Engineer: The target is an RNA-binding protein from unclassified Candidatus Bathyarchaeota: MAGEKPTVWIGKSGAAASTMNEIKRQLKAQGRVKIRVLRSALHERDMDEIASQVAEETSSSIIEVRGHTFILHKPKEPKKGL

The starting antibody Fv, numbered sequentially along its heavy (HC) and light (LC) chains, is: VH: EVQLVQSGAEVKKPGASVKVSCKASGYDITTHPIYWVRQAPGQGLEWIGEILPLTGKANFNEKFKSRATLTVDTSTSTAYLELSSLRSEDTAVYYCARRYGDGYWGQGTLVTVSS VL: DIQMTQSPSSLSASVGDRVTITCKASQNIDTLVAWFQQKPGKAPKGLIRSASTLESGVPSRFSGSGSGTDFTLTISSLQPEDFATYYCQQYGRKPLTFGQGTKVEIK

Structure prediction before any mutation:
């Protein structure tokens, strides 16, 4: 456990647009977000699959996957281009 | 800068195995999924699978699941694709990529399978 | 598996033309579509993610739209360097799947 409580939950519908926007908002504001994945979201997809998809959508780094939670961090590294 | 540098071209006989390496530099390999895609000559792109280096867990296109292995050596920042029981239709350029489309792709590795 | 069907398979256009490429998913994938450009002998290059988000460094003449099953890549004013093959890719469900490609030829 990273010593912080989840602030976003992903349920049966997966990461809907509103959930994704909240993740982006927290990444912008705090540089990180801890996400809990409800069991209902795990029947067809596993933790690594969900974490990877959300990280891709938010252009963020995965720094922990633990039980039914994962933590994203917004990297400072420049992307290709400017 | 982020770079993914792949191992050189391979020529294999049917039934053999090939192991393609993908060395990452310019970032911590554990922070992003690595996925593998191939392209047969004159054909489109086909996803083979992906690995999350942080956990070591791989997910595969079912087409390849019985013959493909994805691994990462985090100490050398290198991802590997091993494909066994090669057939002539496995002839393709194999690419590694950092998961989302920011242009961080390896240069490709041509694997030719012929008698 | 989710099938991605691109239209057209190829097209010829003049510099300055507006080019539209479409991609249809066999089932709803929300906005989880990326677009790639590939020039002969080169690895693909990411252009668009999340159906409409332009990747860093990609010229503003490229744009994407759509949600659900119908997606479009638009090049507002075709340039000589845009000669390439374009692929859509869904990443909403495994296996990840690509469209068959659209070859854009400059007249």
């Amino acid at each position: 456990m990273a010593g912080e409580k989840p602030t976003v939950w992903i349920g049966k519908s997966g990461a809907a647009a509103s959930t994704m926007n909240e993740i982006k908002r927290q990444l912008k504001a705090q540089g990180r977000v801890k996400i809990r994945v409800l069991r209902s979201a795990l029947h067809e997809r596993d933790m690594d699959e969900i974490a990877s998809q959300v990280a891709e959508e938010t252009s963020s780094s995965i720094i922990e996957v633990r039980g039914h939670t994962f933590i994203l961090h917004k990297p400072k590294e420049p992307k290709k281009g400017l | 800068e982020v770079q993914l540098v792949q191992s050189g071209a391979e020529v294999k006989k049917p039934g053999a195995s090939v192991k393609v390496s993908c060395k990452a530099s310019g970032y911590d390999i554990t922070t992003h999924p690595i996925y593998w895609v191939r392209q047969a000559p004159g054909q489109g792109l086909e996803w083979i699978g992906e690995i999350l280096p942080l956990t070591g867990k791989a997910n595969f296109n079912e087409k390849f699941k019985s013959r493909a292995t994805l691994t990462v050596d985090t100490s050398t920042s290198t991802a590997y694709l091993e494909l066994s029981s090669l057939r002539s239709e496995d002839t393709a350029v194999y690419y590694c990529a950092r998961r989302y489309g920011d242009g961080y792709w390896g240069q490709g590795t041509l694997v030719t399978v012929s008698s | 598996d989710i099938q991605m069907t691109q239209s057209p398979s190829s097209l010829s256009a003049s510099v300055g033309d507006r080019v539209t490429i479409t991609c249809k998913a066999s089932q709803n994938i929300d906005t989880l579509v990326a677009w790639f450009q590939q020039k002969p002998g080169k690895a693909p290059k990411g252009l668009i993610r999340s159906a409409s988000t332009l990747e860093s460094g990609v010229p503003s003449r490229f744009s994407g739209s759509g949600s659900g099953t119908d997606f479009t890549l638009t090049i507002s004013s075709l340039q000589p360097e845009d000669f390439a093959t374009y692929y859509c890719q869904q990443y909403g469900r495994k296996p990840l799947t690509f469209g068959q490609g659209t070859k854009v030829e400059i007249k």

Analyst: All structures and binding changes here are computed predictions, with no measurement to confirm them.

Engineer: What does LC L32D do?

Analyst: Predicted affinity falls. LC L32 rests against target E57, and the mutant cannot be placed on the target reliably. An aspartate there would probably repel the glutamate. The starting design remains the template, the best so far and the basis for the next edit.

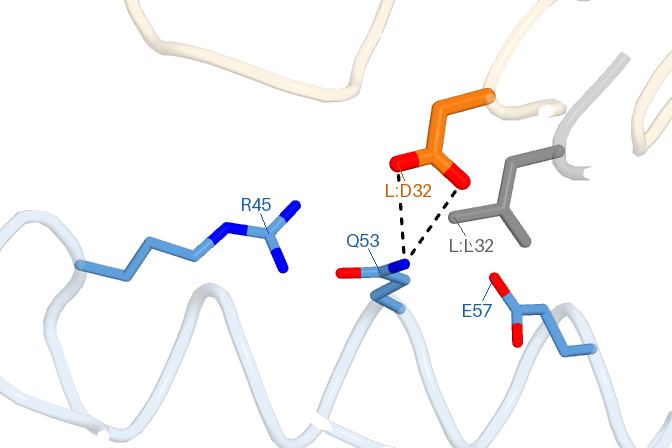
LC L32D near target R45, Q53 and E57, with the old side chain gray, the new one orange and target residues blue. Only one of the repeated predictions is pictured each time, with dashes for its possible hydrogen bonds; the text follows the consensus of the predictions, so the two can differ.

Engineer: What about HC Y100G with LC L32F?

Analyst: Predicted affinity rises, and both edits enter the template. HC Y100 lies against target E56, whereas glycine makes a backbone hydrogen bond to it. LC F32 keeps leucine's contact with target E57 and adds Q53, plausibly because a ring covers more of the helix. Elsewhere, LC T31 gains a hydrogen bond to target E57. This mutant alone cannot divide the credit.

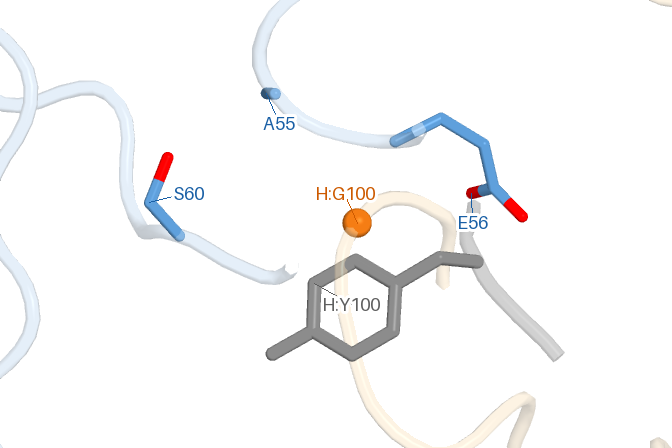
HC Y100G near target A55, E56 and S60, with the old binder laid onto the new pose.

Engineer: And LC S50L together with LC G92Q?

Analyst: Predicted affinity falls sharply, so neither is kept. In the template, LC S50 hydrogen-bonds to target E57, and LC G92 has backbone hydrogen bonds to target R45 and Q53. Leucine lacks serine's hydroxyl, which may matter, but the mutant's placement is uncertain and either edit could be responsible.

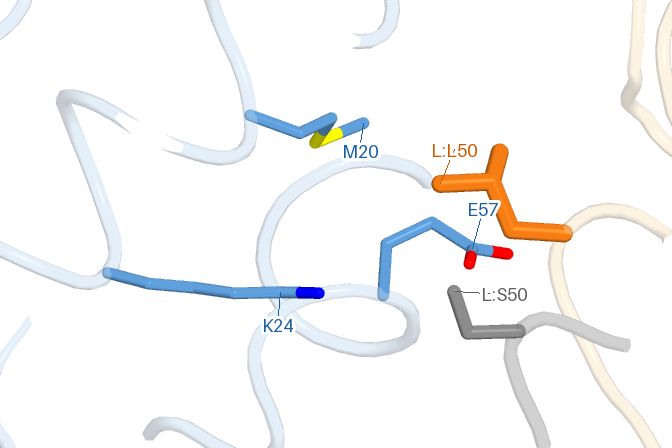
LC S50L beside target M20, K24 and E57.

Engineer: How does LC G92F fare?

Analyst: It brings a large rise in predicted affinity and joins the template. The backbone bond to target Q53 stays, while the one to R45 goes. Next door, LC R93 trades a salt bridge with target E44 for packing against R45. The ring has no clear contact that explains the gain; replacing flexible glycine may steady the loop.

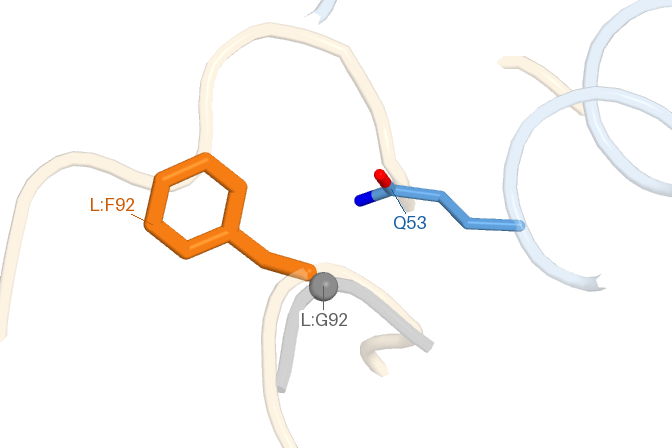
LC G92F with target Q53.

Engineer: What happens with HC R99Y?

Analyst: Predicted affinity falls, and arginine stays. It touches target S52 and E56, while tyrosine reaches only E56. The backbone bond between HC G100 and target S60 also disappears, as does the salt bridge from LC K94 to target E49. A flexible, positive side chain probably suits this acidic helix better.

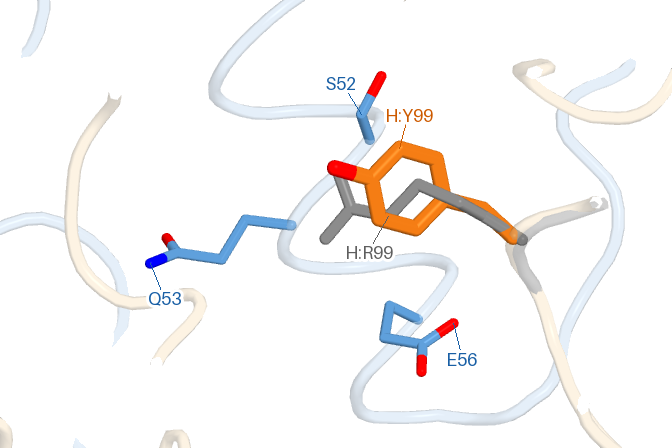
HC R99Y near target S52, Q53 and E56.

Engineer: Suppose HC K57Q comes with HC G101R?

Analyst: The pair lowers predicted affinity steeply and is dropped. Glutamine keeps lysine's contact with target D48 but, being neutral, loses the salt bridge to D46. HC G101 only grazes target E56 and S59; arginine settles against S59, while neighbouring HC G100 loses its bond to target S60. Lost charge pairing, a disturbed loop or both could be the cause.

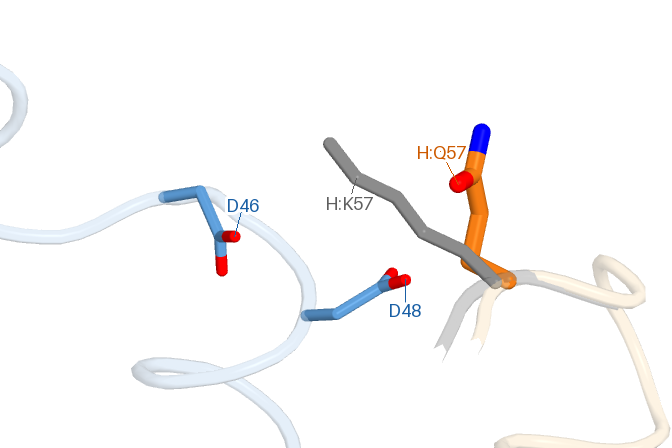
HC K57Q beside target D46 and D48.

Engineer: What does reverting with LC F32L show?

Analyst: Predicted affinity falls a long way. In the current template, the ring touches target A15, Q53 and E57, and leucine misses A15. This single edit isolates phenylalanine's value, which likely comes from its greater reach. It stays.

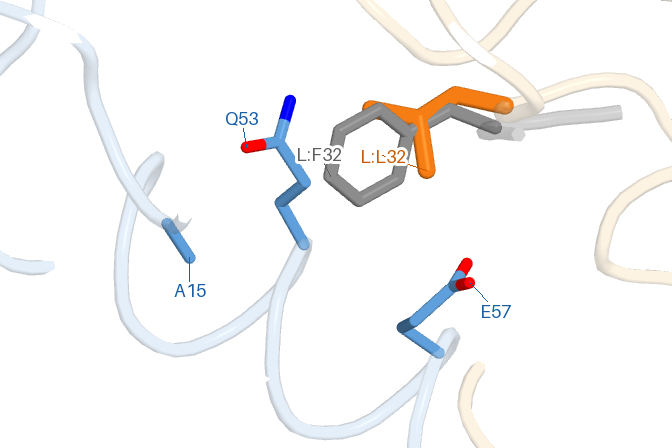
LC F32L with target A15, Q53 and E57.

Engineer: And HC G100K?

Analyst: There is a large fall in predicted affinity, so glycine is retained. Its backbone bonds to target E56 and S60 both vanish, and lysine merely brushes S59. Glycine probably lets CDR-H3 approach closely, an advantage that a positive charge near an acidic surface does not replace.

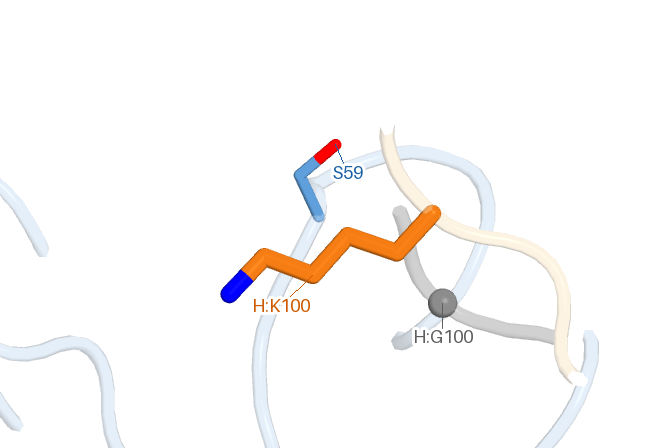
HC G100K near target S59, with the old binder laid onto the new pose.

Engineer: How about HC N59R?

Analyst: Predicted affinity falls sharply, leaving the template as it is. Asparagine rests against target E49; arginine keeps that contact and adds salt bridges to D46 and E49. However, HC G100 loses both backbone bonds, and LC T31 its bond to target E57. Accommodating the longer side chain may shift the binder at a cost greater than the bridges repay.

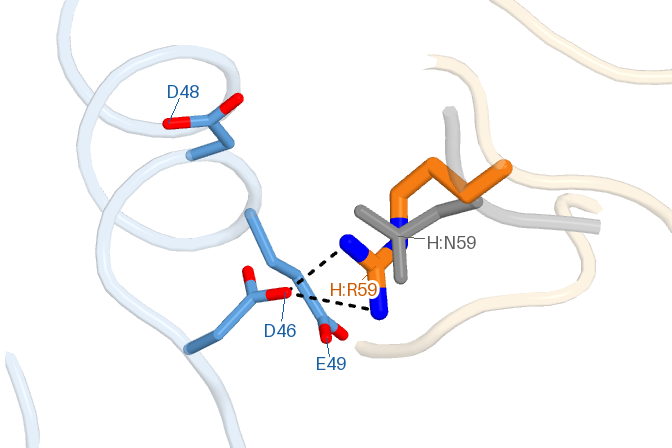
HC N59R among target D46, D48 and E49.

Engineer: What follows from HC L52F?

Analyst: A steep fall in predicted affinity, so leucine stays. It fits against target D48 and I62, whereas phenylalanine touches D48 and S52. HC T55 also loses its hydrogen bond and packing with target D48, and HC P33 its contact with target S52. The ring seems too bulky for this closely fitted patch.

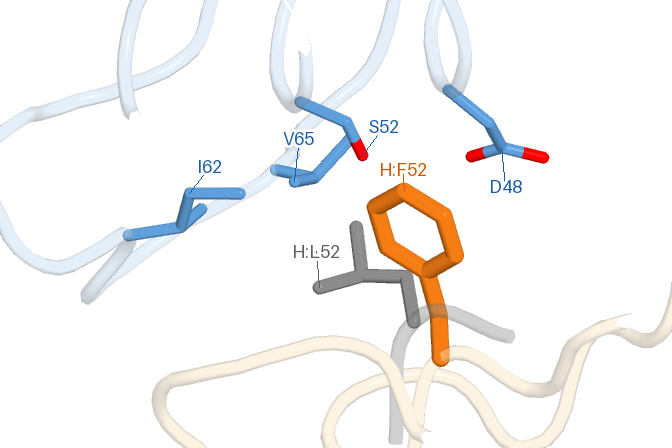
HC L52F near target D48, S52, I62 and V65.

Engineer: What is the result of LC K94Y?

Analyst: Predicted affinity rises, and the template takes the tyrosine. Both side chains lie against target E49, but lysine's salt bridge gives way to a backbone hydrogen bond. New bonds also link HC E50 to target S52 and the HC G101 backbone to target E56. Although some other contacts go, the binder may sit better along the helix.

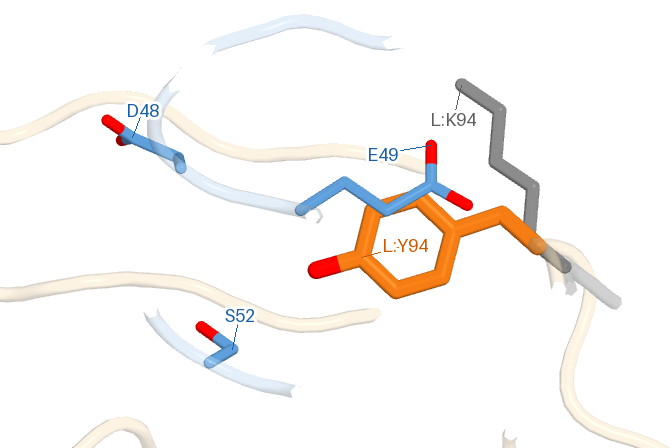
LC K94Y beside target D48, E49 and S52.

Engineer: And HC T30N combined with HC P33T?

Analyst: Predicted affinity is about the same, and neither carries forward. HC position 30 hardly reaches target I62 with either residue. HC P33 touches target S52 and I62; threonine gives up I62 but adds a hydrogen bond to S52. HC R99 gains a salt bridge to target E56 while other hydrogen bonds disappear, so the changes may cancel.

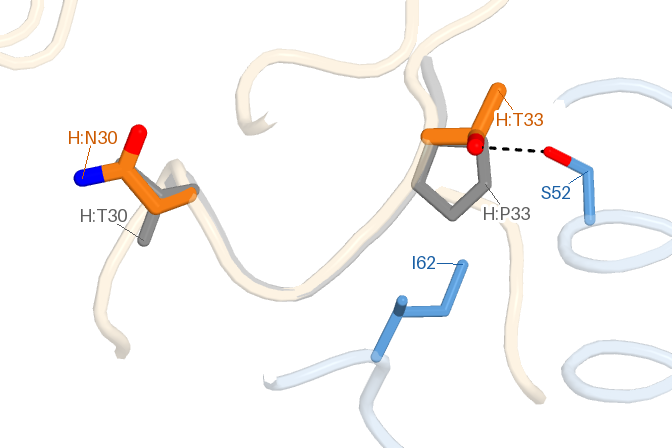
HC P33T and HC T30N with target S52 and I62.

Engineer: What does HC N59H do?

Analyst: It leaves predicted affinity roughly level, and asparagine stays. In this template it hydrogen-bonds to target D46, as does histidine. A compact polar residue appears easier to accommodate here than arginine.

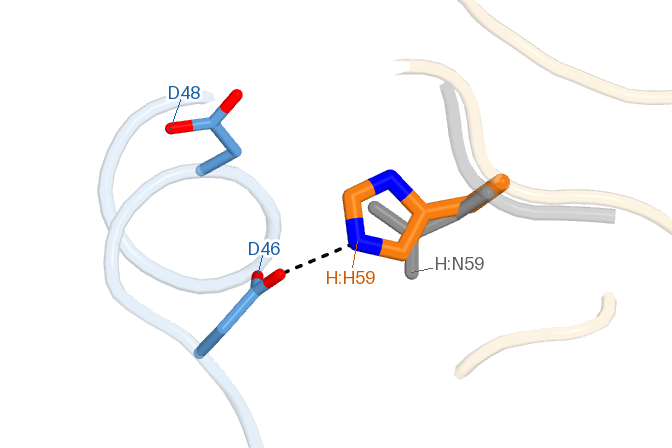
HC N59H near target D46 and D48.

Engineer: How do LC F92G and LC R93G fare together?

Analyst: Predicted affinity falls, so the template is unchanged. LC G92 keeps the backbone bond to target Q53 and regains one to R45. LC G93 removes a positive charge near target R45 but also gives up arginine's packing against it. Adjacent glycines may loosen the loop, though the two effects cannot be separated.

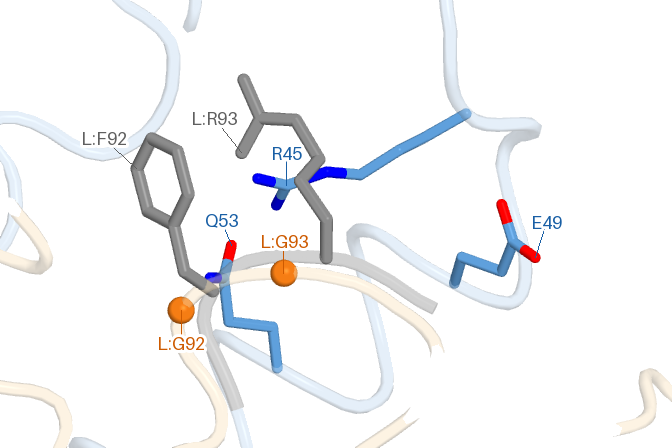
LC F92G and LC R93G near target R45, E49 and Q53.

Engineer: What about HC H32L?

Analyst: This edit lowers predicted affinity and is not kept. Both residues lie against target S61, but only histidine hydrogen-bonds to it. Bonds from HC E50, N59 and G101 are lost too, suggesting that the polar ring helps position the heavy chain.

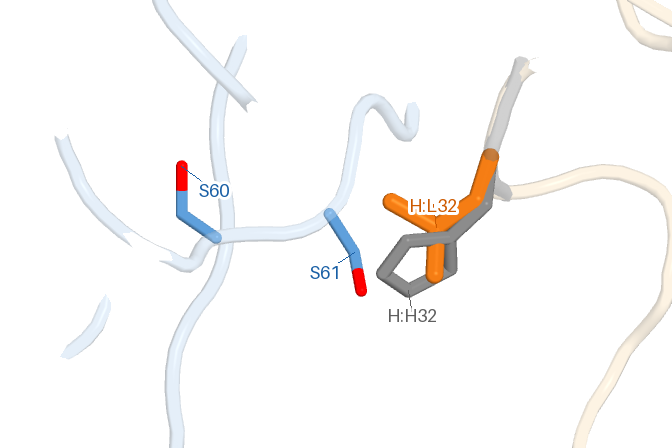
HC H32L beside target S60 and S61.

Engineer: And HC D102E?

Analyst: Predicted affinity hardly moves, and aspartate remains. It has no consistent target contact, and glutamate only skims target S59. Keeping the same charge at the rim probably changes little.

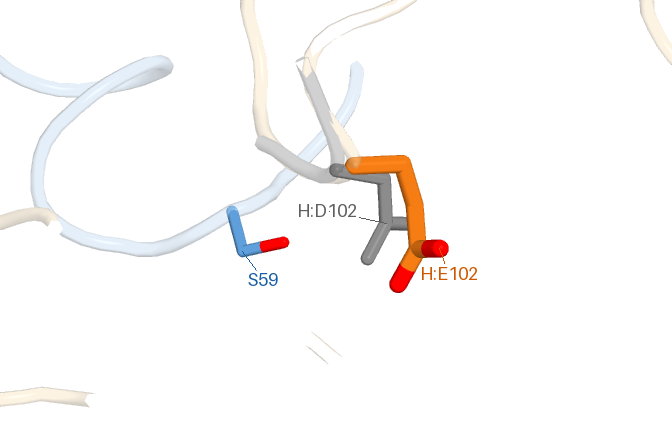
HC D102E with target S59.

Engineer: Which design is best overall?

Analyst: The template carrying HC Y100G and LC L32F, G92F and K94Y, with a confidently modelled interface and predicted affinity far above the start: VH: EVQLVQSGAEVKKPGASVKVSCKASGYDITTHPIYWVRQAPGQGLEWIGEILPLTGKANFNEKFKSRATLTVDTSTSTAYLELSSLRSEDTAVYYCARRGGDGYWGQGTLVTVSS VL: DIQMTQSPSSLSASVGDRVTITCKASQNIDTFVAWFQQKPGKAPKGLIRSASTLESGVPSRFSGSGSGTDFTLTISSLQPEDFATYYCQQYFRYPLTFGQGTKVEIK

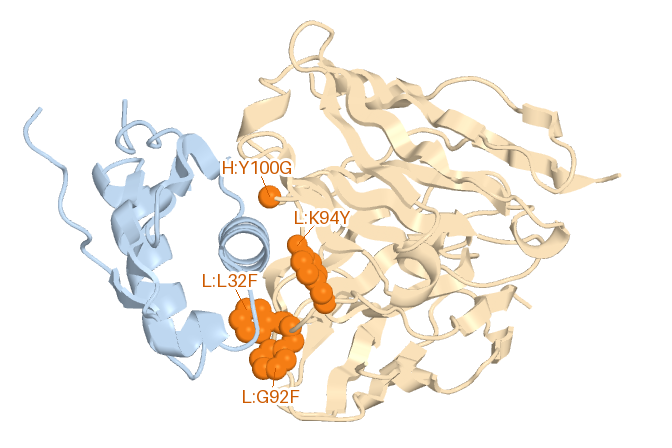
The whole final complex, with the target pale blue, the binder pale orange and side chains that differ from the start as orange spheres.

Engineer: What does this target want from a binder?

Analyst: The predictions favor light-chain aromatics along the target helix from E49 to E57: phenylalanine at LC 32 for reach, phenylalanine at LC 92, perhaps for loop shape, and tyrosine at LC 94. LC S50 and Y91 supply hydrogen bonds to target E57.

On the heavy chain, they favor glycine at 100 for backbone bonds to target E56 and S60, arginine at 99, leucine at 52 against target D48 and I62, and hydrogen-bonding histidine at 32. HC 59 accepts asparagine or histidine. The salt bridge from HC K57 to target D46 looks worth keeping, though that evidence comes from paired edits.

They disfavor aspartate at LC 32, glycines at both LC 92 and 93, a phenyl ring at HC 52, and long positive side chains at HC 59 or 100. Even on this acidic surface, close fit and backbone hydrogen bonds appear to matter more to predicted affinity than extra salt bridges.